Design review: a helical minibinder for a DUF433 domain-containing protein

The target is a DUF433 domain-containing protein from Tardiphaga sp.; the chain used here may be only one domain of it. Nothing here was measured in the laboratory: structures and binding outcomes alike are computational predictions.

Target sequence: MTSVVVRNPEVLGGRPVFRGTRVPVEVLFENLEHGMSIDEIIESYPGLCREDVIACLEEASGSLKAAAL

The site is built mostly from helices, with loops at its edges. It mixes greasy side chains (Val25, Phe29, Leu32, Leu57, Leu64) with charged ones (Glu26, Glu33, Asp39, Arg50, Glu58), and includes the chain's C-terminal end, Ala67 to Leu69. The binder is a 94-residue helical minibinder. Each trial mutated the running best, and a variant replaced it only if predicted to bind better.

Starting binder sequence: GKSRAERIAEALKDPIAAAFFKLIIRAFAKFYNRFKEEDPDLSPEEIAKKVLKEAKEFVKNNPNKEISEEDPEKLLYILLYLGYLLIVAIIKDQ

Predicted starting complex, target first:
């Protein structure tokens, strides 16, 4: 389901990061809240790609929407 | 069976879902404070209703309500509408 996010105990204590990076998923959400576009975010974090960001957002949205139904 | 509130609480044990929920809360607070500044005579309930109404209208007027949108303001409106649906689900779960 979400192969784009990895939990590695040696990276940030097992907090989820985007695959192939050390970028925490939380950083994506914090930057979006502060008004950054997806393009601005991926330019700020080497290795982070648009497809993985979108897949993460779609999974998080779908998981919560399914739980609410 | 489990209530909607219990299902949502269980889903929020996932750190990714929890981070997304925090984004929804922060986005709501951002627009709430903006509308409070624009019309300070509105009650907190009236301001919250205005924020949710505008998010709902934005999603309704953009039938392709995909998170893939690059525009930050459009993405925040989608997130606010999802937050509205979650709040409604929690409140209605009696």
């Amino acid at each position: 389901m979400t192969s784009v996010v990895v939990r590695n105990p040696e990276v940030l204590g097992g907090r989820p990061v985007f695959r192939g990076t050390r970028v925490p998923v939380e950083v994506l959400f914090e930057n979006l809240e502060h008004g950054m576009s997806i393009d601005e975010i991926i330019e700020s974090y080497p290795g982070l790609c648009r497809e993985d960001v979108i897949a993460c957002l779609e999974e998080a949205s779908g998981s919560l929407k399914a739980a609410a139904l | 069976g489990k209530s909607r509130a219990e299902r949502i609480a269980e889903a929020l044990k996932d750190p990714i879902a929890a981070a997304f929920f925090k984004l929804i809360i922060r986005a709501f607070a951002k627009f709430y404070n903006r509308f409070k500044e624009e019309d300070p005579d509105l009650s907190p309930e009236e301001i919250a209703k205005k924020v949710l109404k505008e998010a709902k209208e934005f999603v309704k007027n953009n039938p392709n309500k995909e998170i893939s949108e690059e525009d930050p303001e459009k993405l925040l409106y989608i997130l606010l509408y999802l937050g509205y649906l979650l709040i409604v689900a929690i409140i209605k779960d009696q």

Trial 1 was Ala19 to Leu, in the binder's second helix. In simulations of the complex with the target, the variant was predicted to bind more favorably than the starting design, so it was carried forward. The starting design had no reliable modelled pose, so the old contacts of Ala19 are unknown. In the new model, Leu19 lay against target Glu26 and Phe29. A larger greasy side chain probably suits Phe29 better than alanine's single methyl.

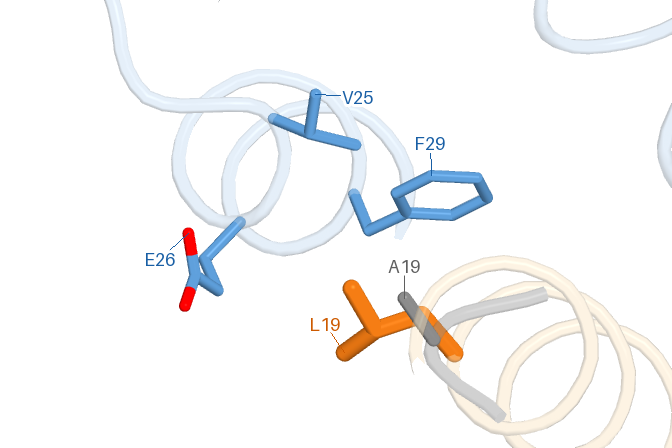
Ala19 to Leu near target Val25, Glu26 and Phe29, with the old side chain in gray, the new one in orange and the target's residues in blue. Only one of the repeated predictions is pictured each time, with dashes for its possible hydrogen bonds; only those that persist from model to model count as bonds in the text.

Trial 2 was Glu70 to Ile, in a binder loop. The variant behaved as a compromised binder in the predictions, and the running best stayed. Glu70 had formed a salt bridge with target Arg50, although it also sat near the like-charged Asp39. The variant's own pose was unreliable, so its contacts cannot be read. Isoleucine has no charge with which to answer Arg50, which may be the cost.

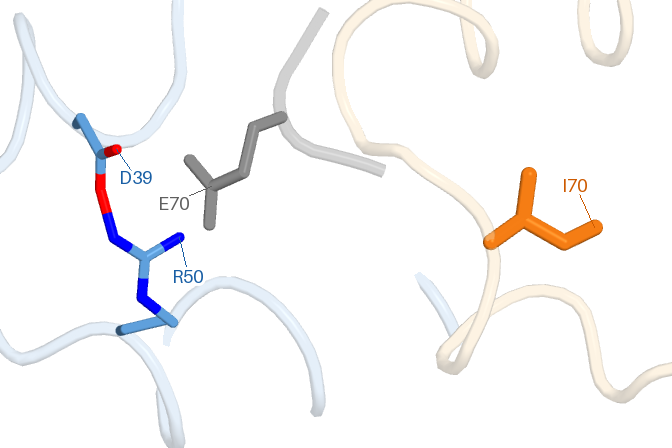
Glu70 to Ile near target Asp39 and Arg50, with the variant laid onto the earlier design's pose.

Trial 3 combined Lys22 to Met, in the second helix, with Glu70 to Phe. Predicted affinity went down, and the pair was dropped. Lys22 had only grazed target Glu33, while Glu70 had the Arg50 salt bridge; neither replacement held a steady contact. Elsewhere, binder Leu19 gained Val25 and Phe20 gained Leu64, while Leu85 lost Lys65. Losing the charge at position 70 may again have hurt, but the two mutations were not separated.

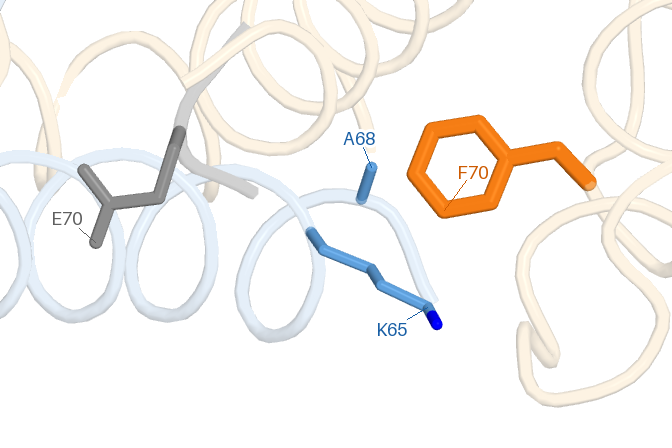
Glu70 to Phe near target Lys65 and Ala68, with the old binder laid onto the new pose.

Trial 4 combined Leu19 to Val and Leu23 to Ile, both in the second helix. The predicted outcome, with the running best as the point of comparison, was a large loss, so both leucines stayed. Leu19 had covered Glu26 and Phe29; Leu23 had touched Phe29, Leu32 and Glu33. The variant had no reliable pose, so no new contacts can be described. Both replacements are greasy but branch close to the backbone, and that change of shape may fit less well.

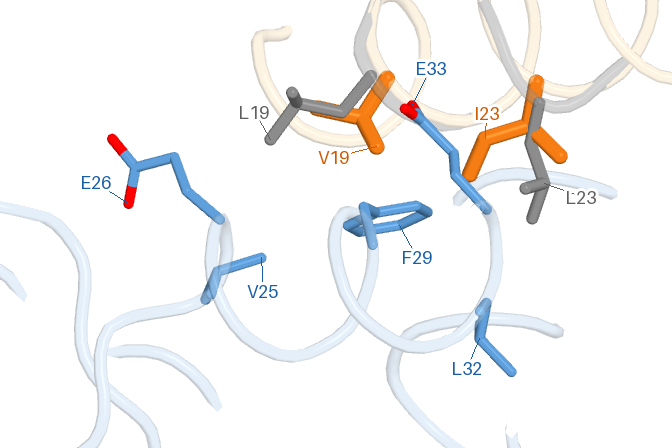
Leu19 to Val and Leu23 to Ile near target Val25, Glu26, Phe29, Leu32 and Glu33, with the variant laid onto the earlier design's pose.

Trial 5 combined Ile16 to Val and Arg26 to Lys, in the second helix. In simulations of the complex, this variant was predicted to bind much more favorably than the running best, and it was carried forward. Val16 kept Ile16's contacts with target Val5, Val25 and Phe29 and added Thr2; Lys26 stayed against Glu33, as Arg26 had. Asp14 also gained a hydrogen bond to the backbone of Met1, Leu19 reached Val25, and Ser68's backbone bonded to Arg50, while Leu85 lost Lys65. The slimmer valine may settle better here, but the gain cannot be assigned to either mutation.

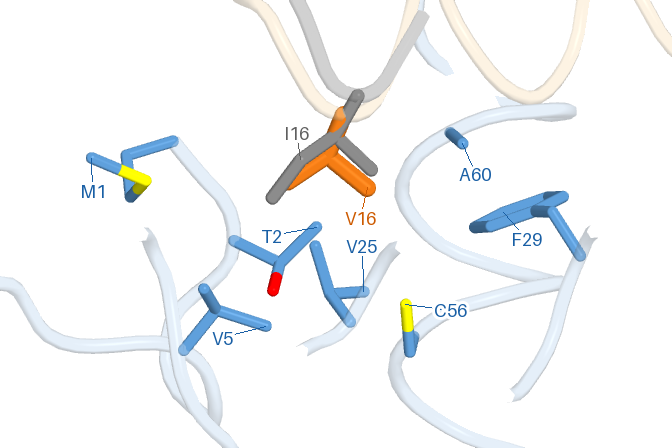
Ile16 to Val near target Met1, Thr2, Val5, Val25, Phe29, Cys56 and Ala60.

Trial 6 was Glu70 to Ile again, now in the improved background. The variant behaved as a badly compromised binder in the models, and Glu70 was kept. In this running best, Glu70 was seen only near like-charged Asp39, with no salt bridge to Arg50. Ile70 removed that repulsion but found no steady contact of its own. The listed contacts do not explain so large a loss, though a greasy side chain may be poorly suited to such polar surroundings.

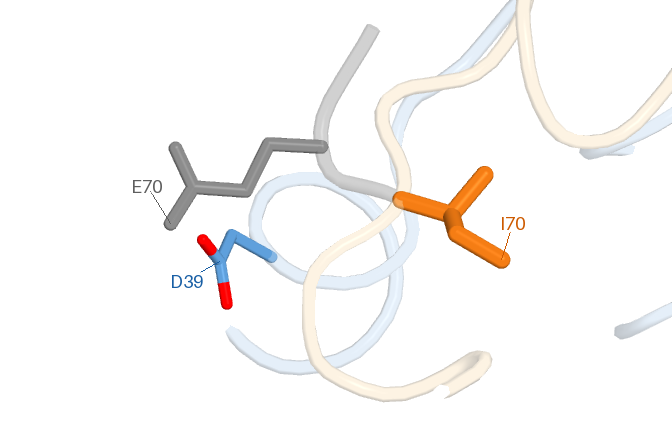
Glu70 to Ile near target Asp39.

Trial 7 was Ile67 to Ala, in the same loop. Predicted affinity went down sharply, and Ile67 stayed. Ile67 had rested on target Leu57 and Glu58; Ala67 held nothing steadily. Farther away, binder Arg4 lost its contacts with target Leu69, and Val16 lost Thr2. Alanine is probably too small to cover Leu57.

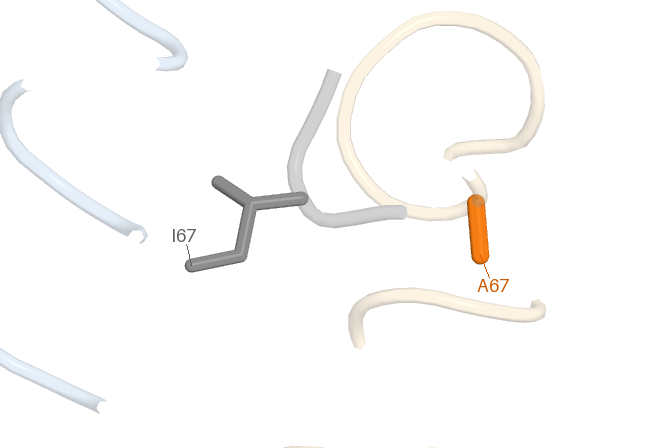
Ile67 to Ala with the old binder laid onto the new pose, where no target residue lies close enough to be drawn.

Trial 8 combined Lys26 to Arg with Glu70 to Arg. The predicted outcome against the running best was a large loss, and neither was kept. Arg26 still lay against target Glu33, as Lys26 had, but Arg70 made no steady contact despite carrying the charge opposite to Asp39. Val16 lost Thr2 and Val5, and Ser68's backbone lost Arg50. Opposite charge alone evidently did not secure a contact at position 70; which mutation did the damage is unresolved.

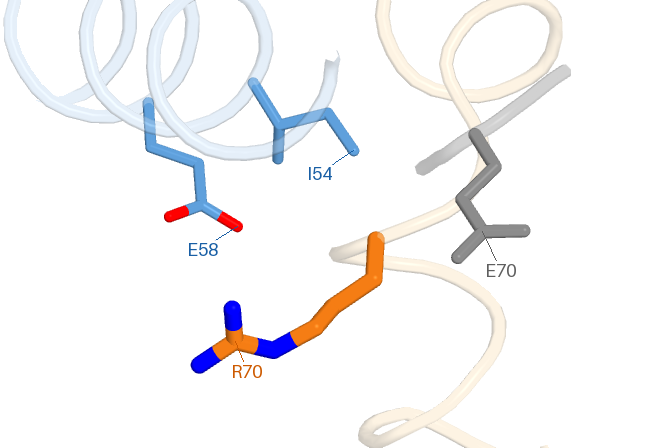
Glu70 to Arg near target Ile54 and Glu58, with the old binder laid onto the new pose.

Trial 9 combined Arg4 to Met and Ala11 to Leu, in the first helix, with Leu82 to Phe in the fourth. In simulations with the target, the triple variant was predicted to bind much less favorably than the running best, which stayed. Arg4 had hydrogen-bonded to the backbone of target Ala68 and Leu69, Ala11 had lightly touched Ser63, Leu64 and Ala67, and Leu82 had lain against Lys65. The new pose was unreliable. Methionine cannot replace arginine's charged hydrogen bonding, a plausible part of the loss, but the three were not tested apart here.

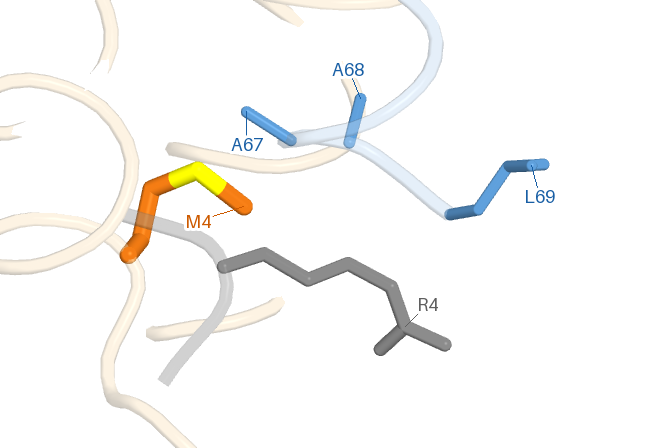
Arg4 to Met near target Ala67, Ala68 and Leu69, with the variant laid onto the earlier design's pose.

Trial 10 combined Phe20 to Tyr in the second helix, Ile67 to Val in the loop and Ala89 to Leu in the fourth helix. The variant behaved as a badly compromised binder in the predictions, and all three were dropped. Phe20 had covered target Phe29, Leu57, Ala60 and Ser61, Ile67 had covered Leu57 and Glu58, and Ala89 had touched Ala68. Without a reliable new pose, the contacts cannot show which change mattered.

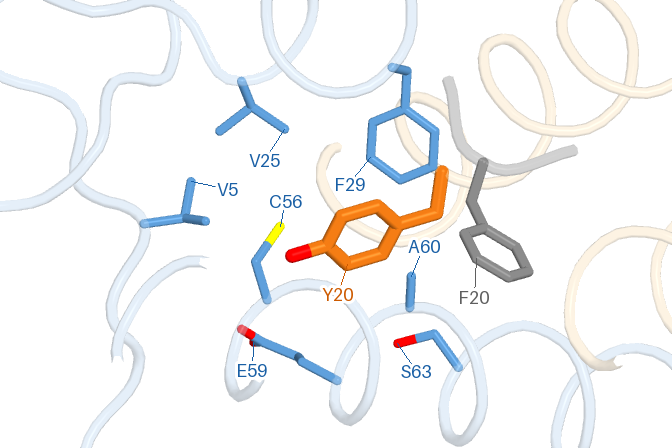
Phe20 to Tyr near target Val5, Val25, Phe29, Cys56, Glu59, Ala60 and Ser63.

Trial 11 was Arg7 to Asn, in the first helix. Predicted affinity went down, and Arg7 stayed. Its side chain had hydrogen-bonded to the backbone of target Ala67; Asn7 still touched Ala67 but lost that bond. Leu82 gained Ser61, while Ser68's backbone lost Arg50. Asparagine is shorter and uncharged, which probably makes it a poorer partner for the backbone here.

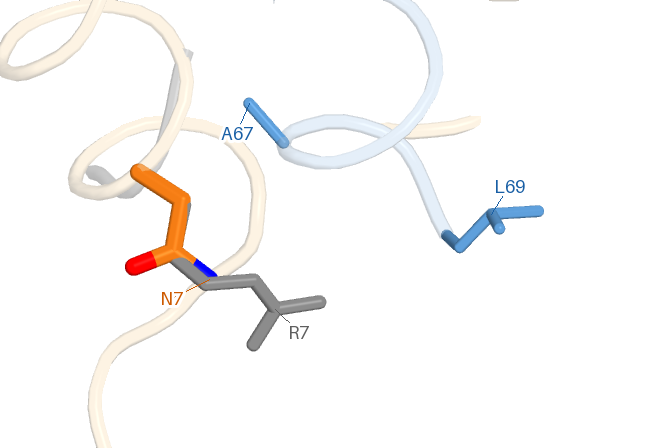
Arg7 to Asn near target Ala67 and Leu69.

Trial 12 was Phe20 to Leu. The predicted outcome, compared with the running best, was a gain, and Leu20 was carried forward. It kept Phe20's contacts with target Phe29, Ala60 and Ser61 but gave up Leu57. Nearby, Ala17 reached Leu64, and Glu70 formed a hydrogen bond to the backbone of Asp39. The smaller, still greasy leucine may fit with less crowding.

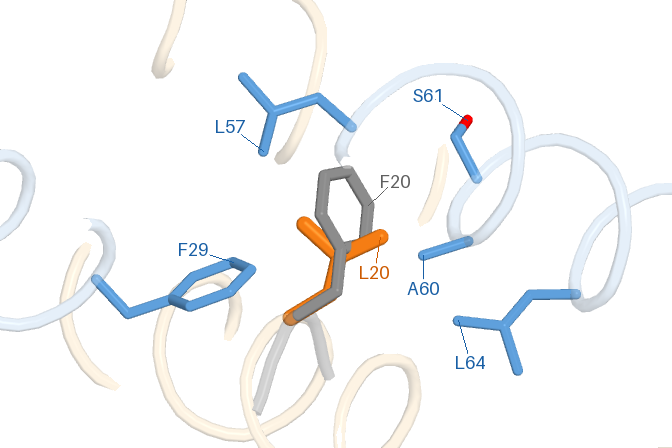
Phe20 to Leu near target Phe29, Leu57, Ala60, Ser61 and Leu64.

Trial 13 combined Ile8 to Phe in the first helix with Lys26 to Trp in the second. In simulations of the complex, the variant was predicted to bind much less favorably than the running best, so both were dropped. Ile8 had lain against target Ala67 and Ala68, whereas Phe8 moved to Leu64. Trp26 still touched Glu33 but, being uncharged, lost Lys26's salt bridge. Leu20 gained Leu64 and Leu75 gained Leu32; Leu12 lost Leu64, Pro72 lost Gly35, and Glu70 lost its bond to Asp39's backbone. The lost charge pairing is one plausible cause, not an isolated one.

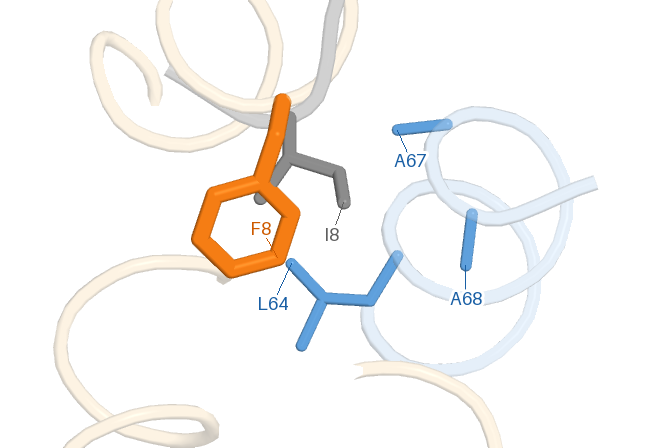
Ile8 to Phe near target Leu64, Ala67 and Ala68.

Trial 14 combined Ala11 to Tyr with Ser68 to Tyr and Glu70 to Asn in the loop. The variant behaved as a badly compromised binder in the models, and the running best stayed. Tyr11 bonded to the backbone of target Ala60 and pressed on Ser63, Leu64 and Ala67. Tyr68 covered Ile54, Leu57 and Glu58 and bonded to Ser61, but the backbone bond from position 68 to Arg50 was gone. Asn70 bonded to Ser37, Ile38 and Asp39 but lost Glu70's salt bridge with Arg50. Added contacts therefore did not bring better predicted binding, and the contacts do not settle why.

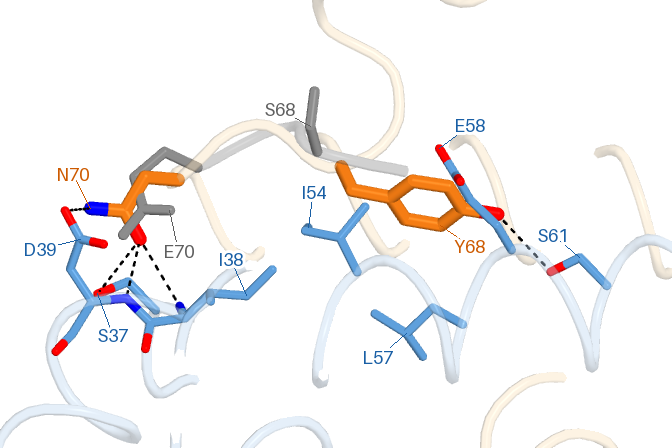
Glu70 to Asn and Ser68 to Tyr near target Ser37, Ile38, Asp39, Ile54, Leu57, Glu58 and Ser61.

Trial 15 was Leu80 to Ala, in the fourth helix. Predicted affinity went down, and Leu80 was kept. Neither side chain held a steady target contact, so direct contact does not explain the result. Around it, Ala17 and Leu82 lost target Leu64 and Pro72 lost Met36, while Arg7 gained a bond to Leu69's backbone. Leu80 may matter to the binder's own packing.

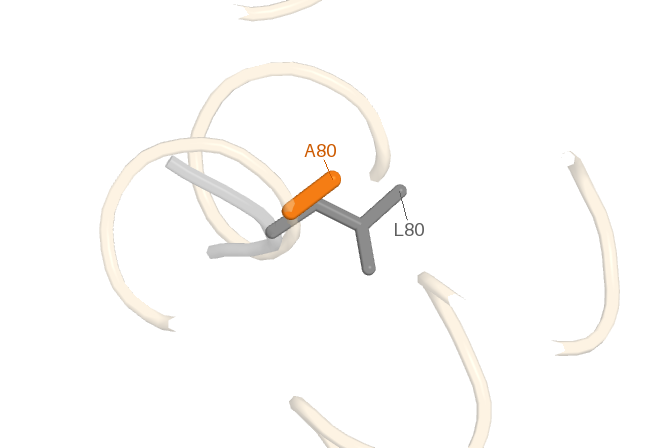
Leu80 to Ala, where no target residue lies close enough to be drawn.

Trial 16 was Ala11 to Leu, this time alone. The predicted outcome against the running best was a large loss, and Ala11 stayed. Where alanine had lightly touched target Ser63, Leu64 and Ala67, Leu11 pressed on Ser63 and Leu64. Yet Leu12 and Ala17 both lost Leu64, and Ser68's backbone lost Arg50. The bulkier side chain probably crowds its neighbors.

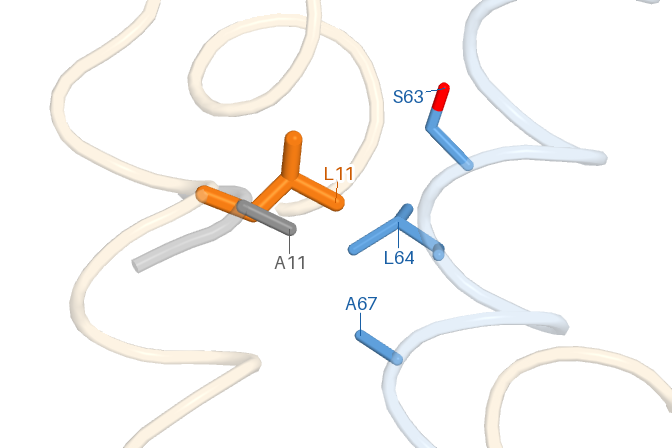
Ala11 to Leu near target Ser63, Leu64 and Ala67.

Trial 17 combined Asn64 to Glu, Glu66 to Asp and Ile67 to Leu, all in the loop. In simulations with the target, this variant was predicted to bind more favorably than the running best and replaced it. Leu67 kept Ile67's contacts with target Leu57 and Glu58. Position 64 held no steady contact before or after, and Asp66 came near like-charged Glu58, which would not be expected to help. Leu82 lost Leu64. The contacts do not explain the gain, and no single mutation can claim it.

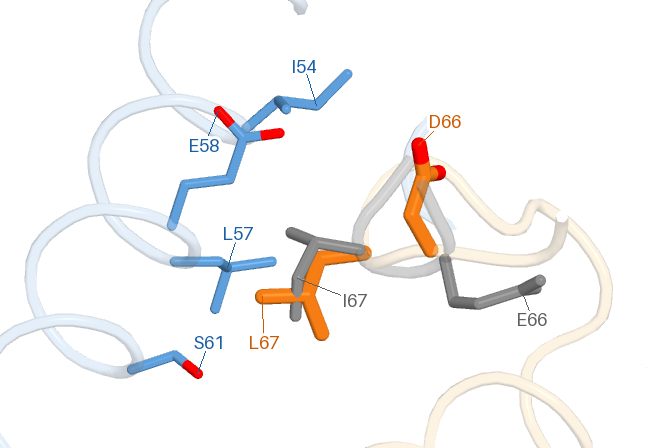
Ile67 to Leu and Glu66 to Asp near target Ile54, Leu57, Glu58 and Ser61.

That variant is the overall best. It is predicted to bind much better than the starting design, with a confident modelled interface.

Final binder sequence: GKSRAERIAEALKDPVAALLFKLIIKAFAKFYNRFKEEDPDLSPEEIAKKVLKEAKEFVKNNPEKDLSEEDPEKLLYILLYLGYLLIVAIIKDQ

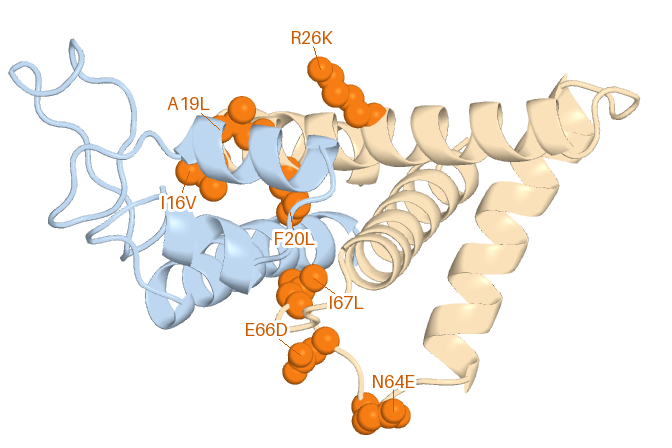
The whole final complex, with the target in pale blue, the binder in pale orange and the side chains that differ from the start as orange spheres.

For this target, the predictions favor a greasy second helix on the binder. Leu19, Leu20 and Leu23 gather around target Phe29, with Val16 beside them reaching Val5 and Val25. Leucine was predicted to beat alanine at 19 and phenylalanine at 20 in single mutations; the preference for leucine over branched side chains at 19 and 23 rests on a paired trial. Lys26 suits Glu33, though its advantage over arginine was never isolated.

On the first helix, the predictions favor arginine at 7, where it bonds to the backbone of target Ala67. Arg4 does the same at Ala68 and Leu69, but its importance was tested only in combination. Position 11 should stay small: leucine alone was predicted to be much worse, and both combinations with a larger residue there also lost.

In the loop, position 67 needs a greasy side chain large enough to cover Leu57; alanine was predicted to be much worse, while leucine arrived in a winning combination. Glu70 is best kept. Isoleucine failed there twice alone in the predictions, and phenylalanine, arginine and asparagine all appeared in losing combinations, despite the glutamate's closeness to Asp39. Leu80 also deserves keeping, even without touching the target. Above all, the predictions favor avoiding bulk or contacts added for their own sake: several variants gained contacts and were still predicted to bind worse.